# Fitting a Minibinder to a CopY Family Regulator

A surface that mixes oily side chains with charged ones poses a double problem: a binder must cover the nonpolar groups closely without leaving a charge stranded away from water. The target here, a CopY family transcriptional regulator from unclassified Chloroflexota, offered such a mixture across its helices and loops.

Target sequence: MAEPSIRRLRRLGPDEKFLGPLESAVMDRLWKRGQATVREIVDDLGKTRSLAYTTVMTIMTRLHTKGLLQRDRDGKTYVYRPAFTQAQHRERLSRELVRGLVSEFGDVALAHFAAELEGVDAGHRAALRRIAANEGGRAAR

Starting minibinder, 69 residues: DFFFFFFFDDDDDDDDDDDAFGGGNNPYNRLYYASRSLRRVRRSPGRSPEAERFAIKLFIKALIAFLAQ

Modelled complex:
Amino acid sequence: MAEPSIRRLRRLGPDEKFLGPLESAVMDRLWKRGQATVREIVDDLGKTRSLAYTTVMTIMTRLHTKGLLQRDRDGKTYVYRPAFTQAQHRERLSRELVRGLVSEFGDVALAHFAAELEGVDAGHRAALRRIAANEGGRAAR
Amino acid sequence: DFFFFFFFDDDDDDDDDDDAFGGGNNPYNRLYYASRSLRRVRRSPGRSPEAERFAIKLFIKALIAFLAQ
Repeated sequence: MAEPSIRRLRRLGPDEKFLGPLESAVMDRLWKRGQATVREIVDDLGKTRSLAYTTVMTIMTRLHTKGLLQRDRDGKTYVYRPAFTQAQHRERLSRELVRGLVSEFGDVALAHFAAELEGVDAGHRAALRRIAANEGGRAAR
Repeated sequence: DFFFFFFFDDDDDDDDDDDAFGGGNNPYNRLYYASRSLRRVRRSPGRSPEAERFAIKLFIKALIAFLAQ
């Protein structure tokens, strides 16, 4: 189980990059509910599509291993809850992605990123610029 | 440092999952698919710098749209 502190903010593990559409749907339900068992998620998502219990259980176990869910045992079953709010997850993913772009592509990526930022709010822009400047300042620009 | 995490470690995700749950056109799905497209360009033999720059720009647009929601 990953530490929830600086390592979760600075570096997500390899499994924490992106959620596939089903993983994203599971997280959306958990963010809306606050917490859920596997059965509850199966029932929620199964209203529009047939989903096997073991499929959803595997997804929720992987999300727990990725550090996106916490769980507590309540009797014979686990109750899962998000480790981060949806906004926090969005911010963490965005930081990871910007950091990777700057680390891999340097100031070219940063320049494109800055040019495209004109349409986002100042808080998000400032946070993204700090992440990019921290990584891109070491690249060639 | 983070190159490996963004471009080579996404092997466990299914390709065409249930986008009906995520709303099809939502910014997260756009970002997910833009990330996959960039990964494919990066893995292609004889990678074109121009193709990479275009894929990066599309990914950045998707990322900004994701942040703006």

All structures and binding outcomes below are predictions, with no experimental affinity measurements behind them. Each round altered the best design so far, called the parent. The starting design had no reliably modelled position on the target.

## The binder's third and fourth helices

Round 1 introduced L63P, and the predicted effect was negative. Neither version docked convincingly, so contacts could not explain the result. Proline lacks a backbone NH for helical hydrogen bonding and may have disturbed the binder's fourth helix. The leucine stayed.

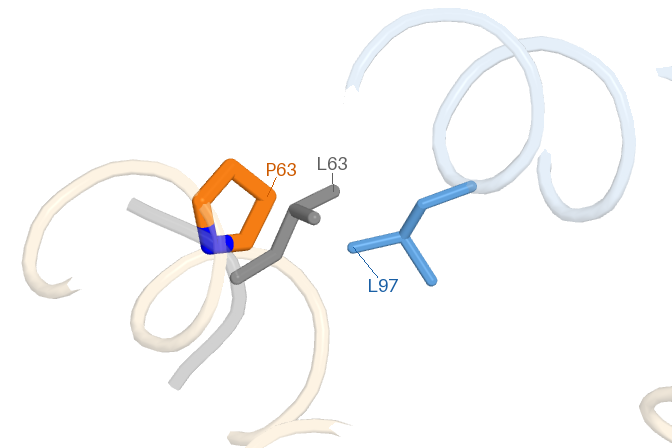
L63P near target L97, with the old binder laid onto the new pose; close-ups show the old side chain in gray, the new in orange and target residues in blue. Each close-up shows one of several predicted models, with close polar atoms joined by dashes; some don't hold up in repeat predictions, and the text doesn't count them.

With Y28N in round 2, predicted binding was essentially unchanged. A small amide replaced an aromatic ring in the third helix, but with both placements uncertain, the comparison said little about this position. The tyrosine was retained.

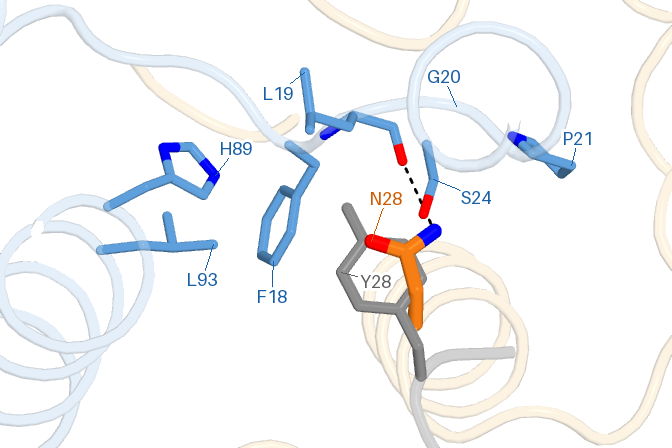
Y28N with target F18, L19, H89 and L93.

L67I, in round 3, scored far above the parent and replaced it. The design now had a well-defined pose, with the isoleucine in the fourth helix resting against target S94, L128 and I131. Leucine and isoleucine are isomers, so the difference probably lay in shape: branching nearer the backbone may have suited this mostly nonpolar patch.

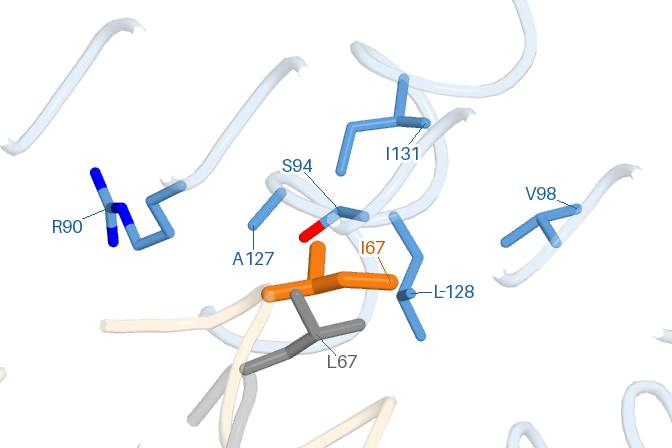
L67I with target S94, L128 and I131.

Round 4 combined F66L and I67R, and predicted binding was greatly reduced. In the parent, binder F66 had lain against target R90 and L93, beside the patch held by binder I67; the variant had no dependable pose. Removing the ring or bringing a charge to that patch could each have been responsible. Both changes were discarded.

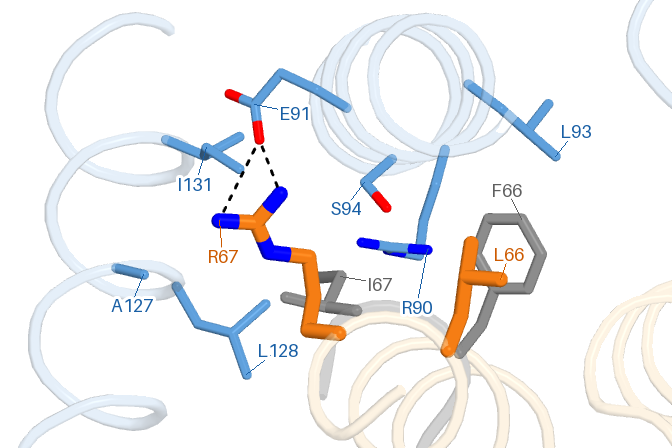
I67R and F66L with target R90, L93, S94, L128 and I131.

## The second and third helices

The predicted effect of A20E in round 5 was neutral. The alanine, in the binder's second helix, had made no consistent contact, whereas the glutamate lay against target R49. Despite their opposite charges, no salt bridge appeared, and the change was not kept.

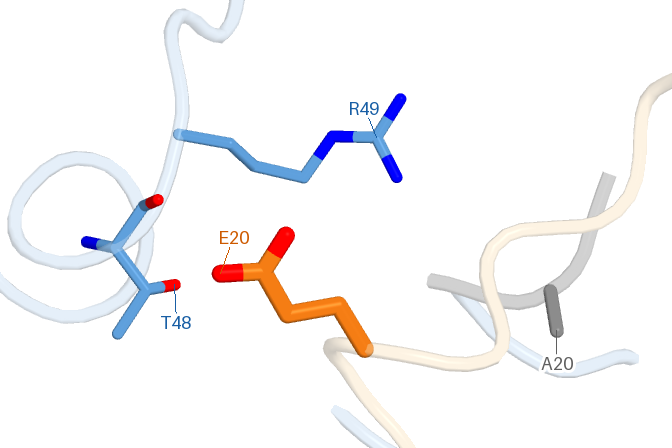
A20E near target T48 and R49, with the old binder laid onto the new pose.

In round 6, L31M made the design much less likely to bind, by the model. The leucine had reached from the third helix to target F18 and L97; with methionine, the docking became uncertain. Both are hydrophobic, which suggested that this spot needed leucine's compact, branched shape more than a flexible chain. Leucine remained.

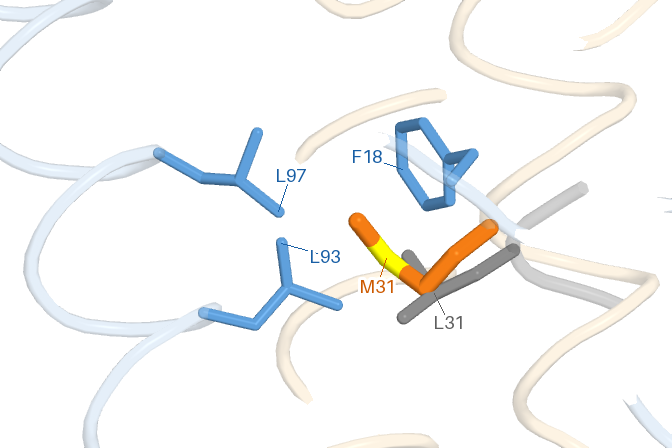
L31M with target F18, L93 and L97.

## The fourth helix and the start of the third

I67V scored below the parent in round 7 and was dropped. Valine only grazed target S94, L128 and I131, and the binder shifted. Its Y28 and Y32 gained contact with target F18, and Y28 hydrogen-bonded to the backbone of target L19. Meanwhile binder F21, N26 and Y28 lost target L45, S24 and W31, respectively. Valine branches like isoleucine but is a carbon shorter, so position 67 apparently needed reach as well as shape.

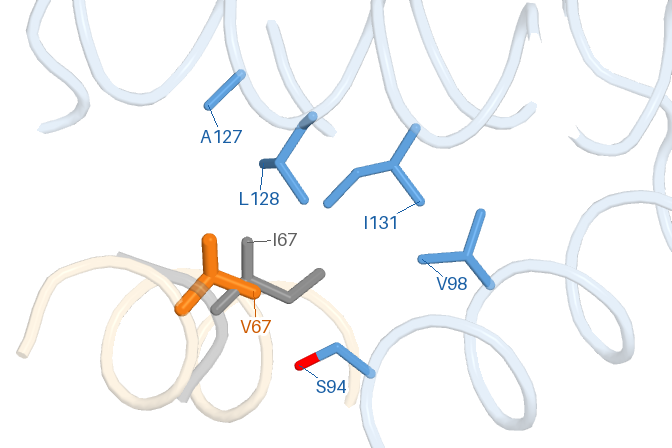
I67V with target S94, L128 and I131.

Round 8 tried N29P, which reduced predicted binding. The asparagine, early in the third helix, had hydrogen-bonded to target S24, and the proline variant could not be placed reliably. The missing bond or a constrained backbone might account for this. The parent stood.

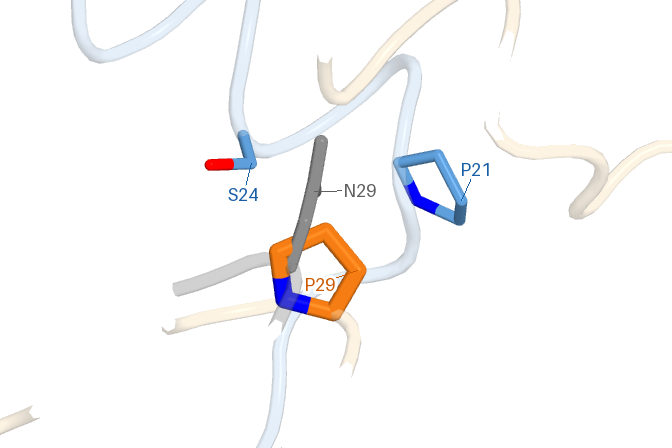
N29P with target P21 and S24.

## The second and fourth helices

Round 9 paired D17L with F59W, and predicted binding was improved. Binder position 17, previously without a lasting contact, now brushed target L22 and I59. At binder position 59, the larger ring lay on target L97 and L101, where phenylalanine had met F18 and L101.

The binder also moved, giving up the same contacts with target L45, S24 and W31 as in round 7. Its F4 reached target F105, while its F7 met target L12 and formed a backbone hydrogen bond with target F18. Better coverage of nonpolar surface was a plausible reason for the gain, though neither change could be credited alone. This design became the parent.

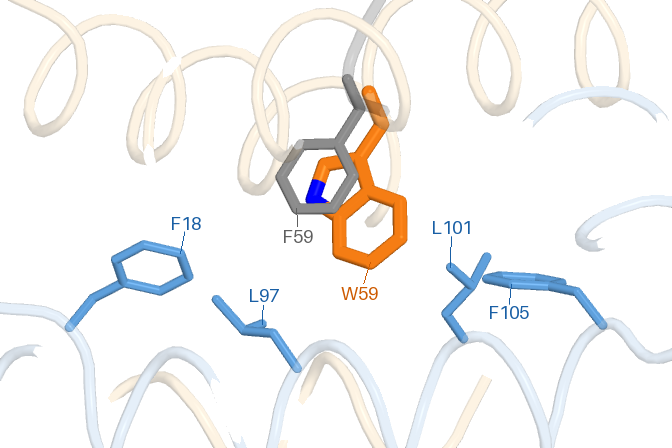
F59W with target F18, L97, L101 and F105.

R53K left predicted binding about the same in round 10. Either side chain, extending from the fourth helix, only skimmed target H112. Exchanging one positive group for another at such a marginal contact seemed to matter little, and arginine stayed.

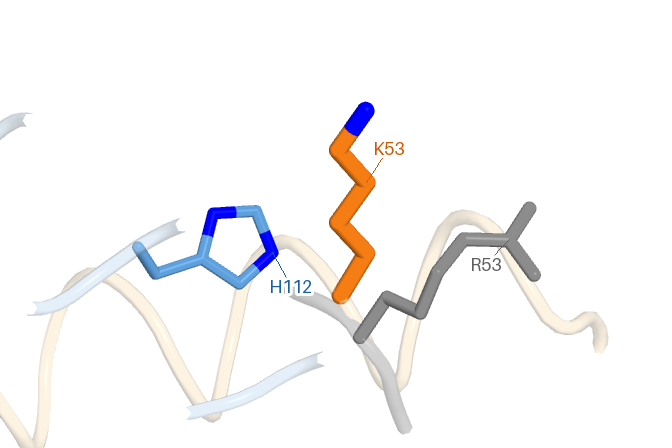
R53K beside target H112.

D13Q and I56G together had a strongly negative predicted effect in round 11. Binder D13 had lightly touched target R62, and binder I56 had rested on target F105; neither replacement kept a consistent contact. Binder F4 also left target F105, and binder D9 left target K66. Glycine removes a packing surface and tends to weaken helices, making it the likelier cause, but it was not tested alone. Neither change was kept.

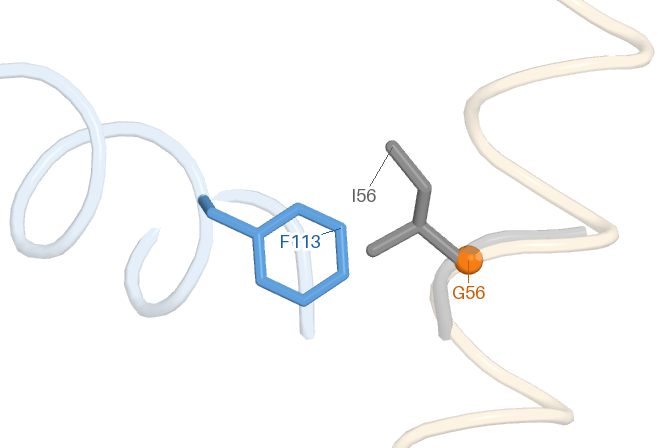
I56G near target F113, with the old binder laid onto the new pose.

## The acidic stretch and the first helix

In round 12, D14L scored level with the parent. The aspartate had formed a salt bridge with target R62 while sitting close to the like charge of target E23. Leucine packed against both and against target I59. Elsewhere, binder D1 moved away from the like-charged target E104, and binder D9 lost target K66. New packing and relieved repulsion may have balanced the lost attraction. The aspartate was retained.

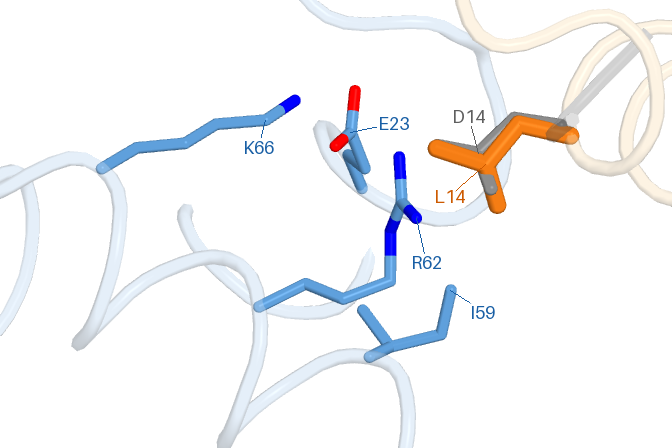
D14L with target E23, I59, R62 and K66.

F4D, in round 13, made the design more likely to bind, by the model, and was carried forward. The phenylalanine in the first helix had lain on target F105, while the aspartate had no regular partner. Its neighbours rearranged: binder F2 gained target G100 and E104, and binder F5 gained target L9. Binder F3 left target G100, and binder F7 lost target L12 and its backbone bond to target F18. The contacts gave no clear explanation, although one polar residue in a run of phenylalanines may have helped the others settle.

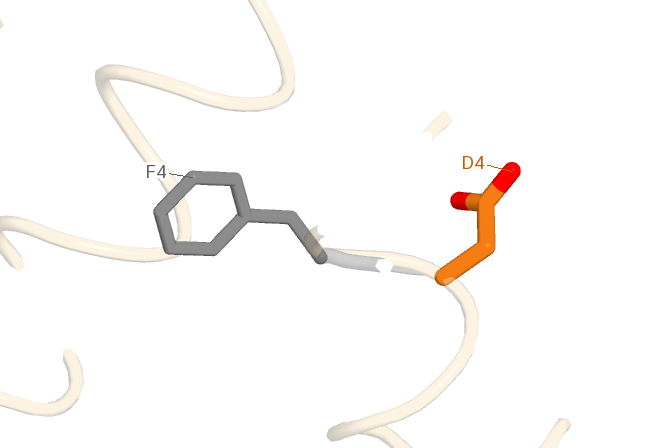
F4D, with the old binder laid onto the new pose and no target residue near enough to draw.

## Around the target's F18 and P21

With D18K and Y28F in round 14, predicted binding was sharply reduced. Binder D18 had packed against target P21 and hydrogen-bonded to the backbone of target L22; lysine merely brushed P21. Binder Y28 had contacted target F18, L19, H89 and L93, with hydrogen bonds to H89 and the L19 backbone, whereas phenylalanine kept only L93. Binder F66 also lost its backbone bond to target R90. Losing the carboxylate, the hydroxyl or both probably loosened the fit, and the pair was rejected.

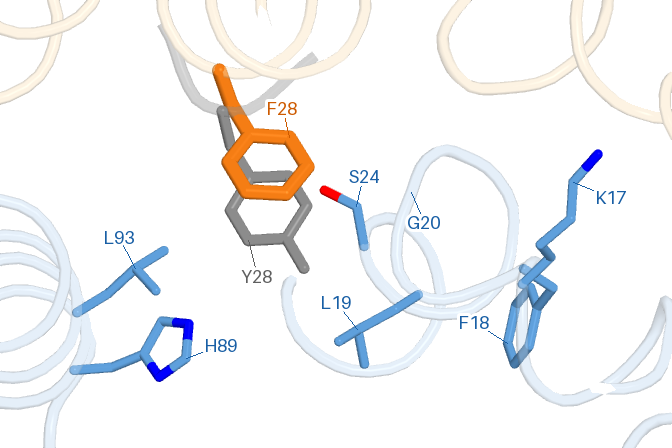
Y28F with target F18, L19, H89 and L93.

F21W with Y28L scored far below the parent in round 15. Tryptophan preserved the phenylalanine's contacts with target R49 and L51, including a backbone hydrogen bond to R49, and added target P21, L22, A25 and L45. Leucine, however, made none of the tyrosine's hydrogen bonds and only grazed target F18, S24 and L93. Binder F5 lost target L12, and binder F8 lost target P14 and K17. Rounds 14 and 15 both suggested that the tyrosine mattered once the binder was docked, although neither isolated it. The parent was kept.

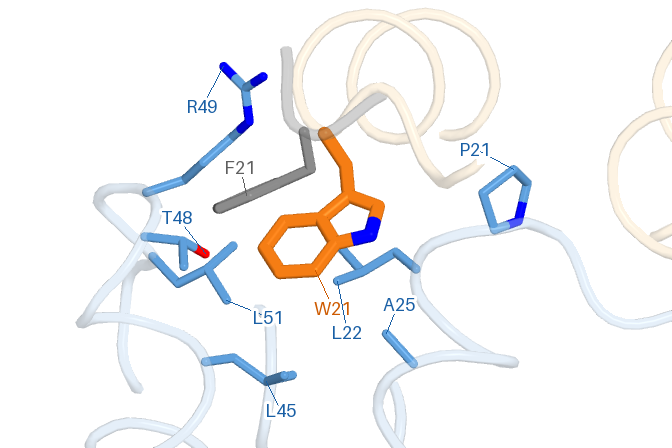
F21W with target P21, L22, A25, L45, R49 and L51.

Round 16 made the loop change G22A, and the predicted effect was strongly negative. Glycine had no persistent contact, and alanine just reached target P21. Farther away, binder F5 and F6 lost target L12, and F5 also lost target L9. New contacts, including a salt bridge from binder D9 to target K17, did not compensate. The loop may have needed a backbone conformation that glycine adopts more easily. Alanine was not adopted.

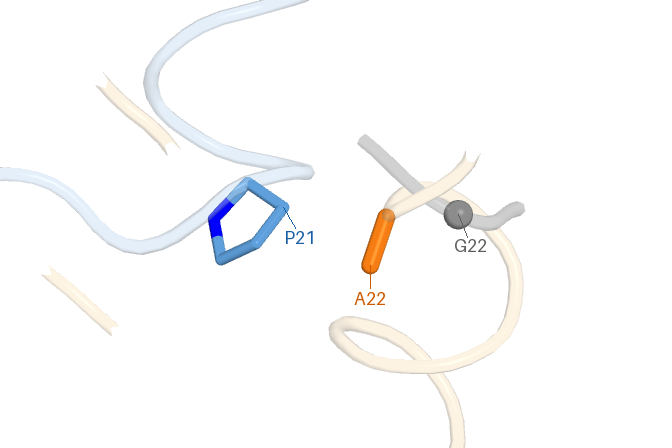
G22A beside target P21.

## The assembled interface

The best design came from round 13 and carried F4D, D17L, F59W and L67I. It had a confidently modelled interface and scored far above the start.

Final sequence: DFFDFFFFDDDDDDDDLDDAFGGGNNPYNRLYYASRSLRRVRRSPGRSPEAERFAIKLWIKALIAFIAQ

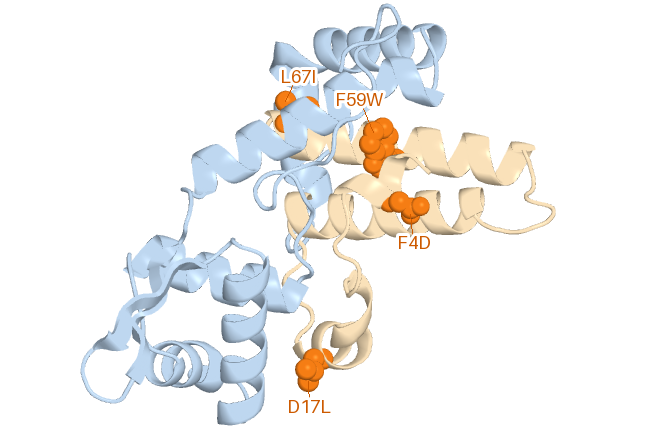
The final complex, with the target in pale blue, the binder in pale orange and side chains differing from the start as orange spheres.

For this target, the predictions favored closely fitted nonpolar side chains over its F18, L97, L101 and F105, supplied by binder F6, L31, I56, W59 and L63. Shape mattered: leucine was preferred to methionine at binder position 31, and isoleucine to leucine or valine at 67, beside target S94. Tryptophan at 59 was favored in combination with leucine at 17.

The preferred polar contacts, on evidence from paired changes, were binder Y28 bonding to target H89 and the L19 backbone, and binder D18 bonding to the target L22 backbone. The model also favored glycine at binder position 22 and aspartate over phenylalanine at 4, while tolerating the changes tried at 14, 20 and 53. It disfavored proline at 29 or 63 and the combinations that put glycine at 56 or arginine at 67. Added contact alone was a poor guide to predicted binding.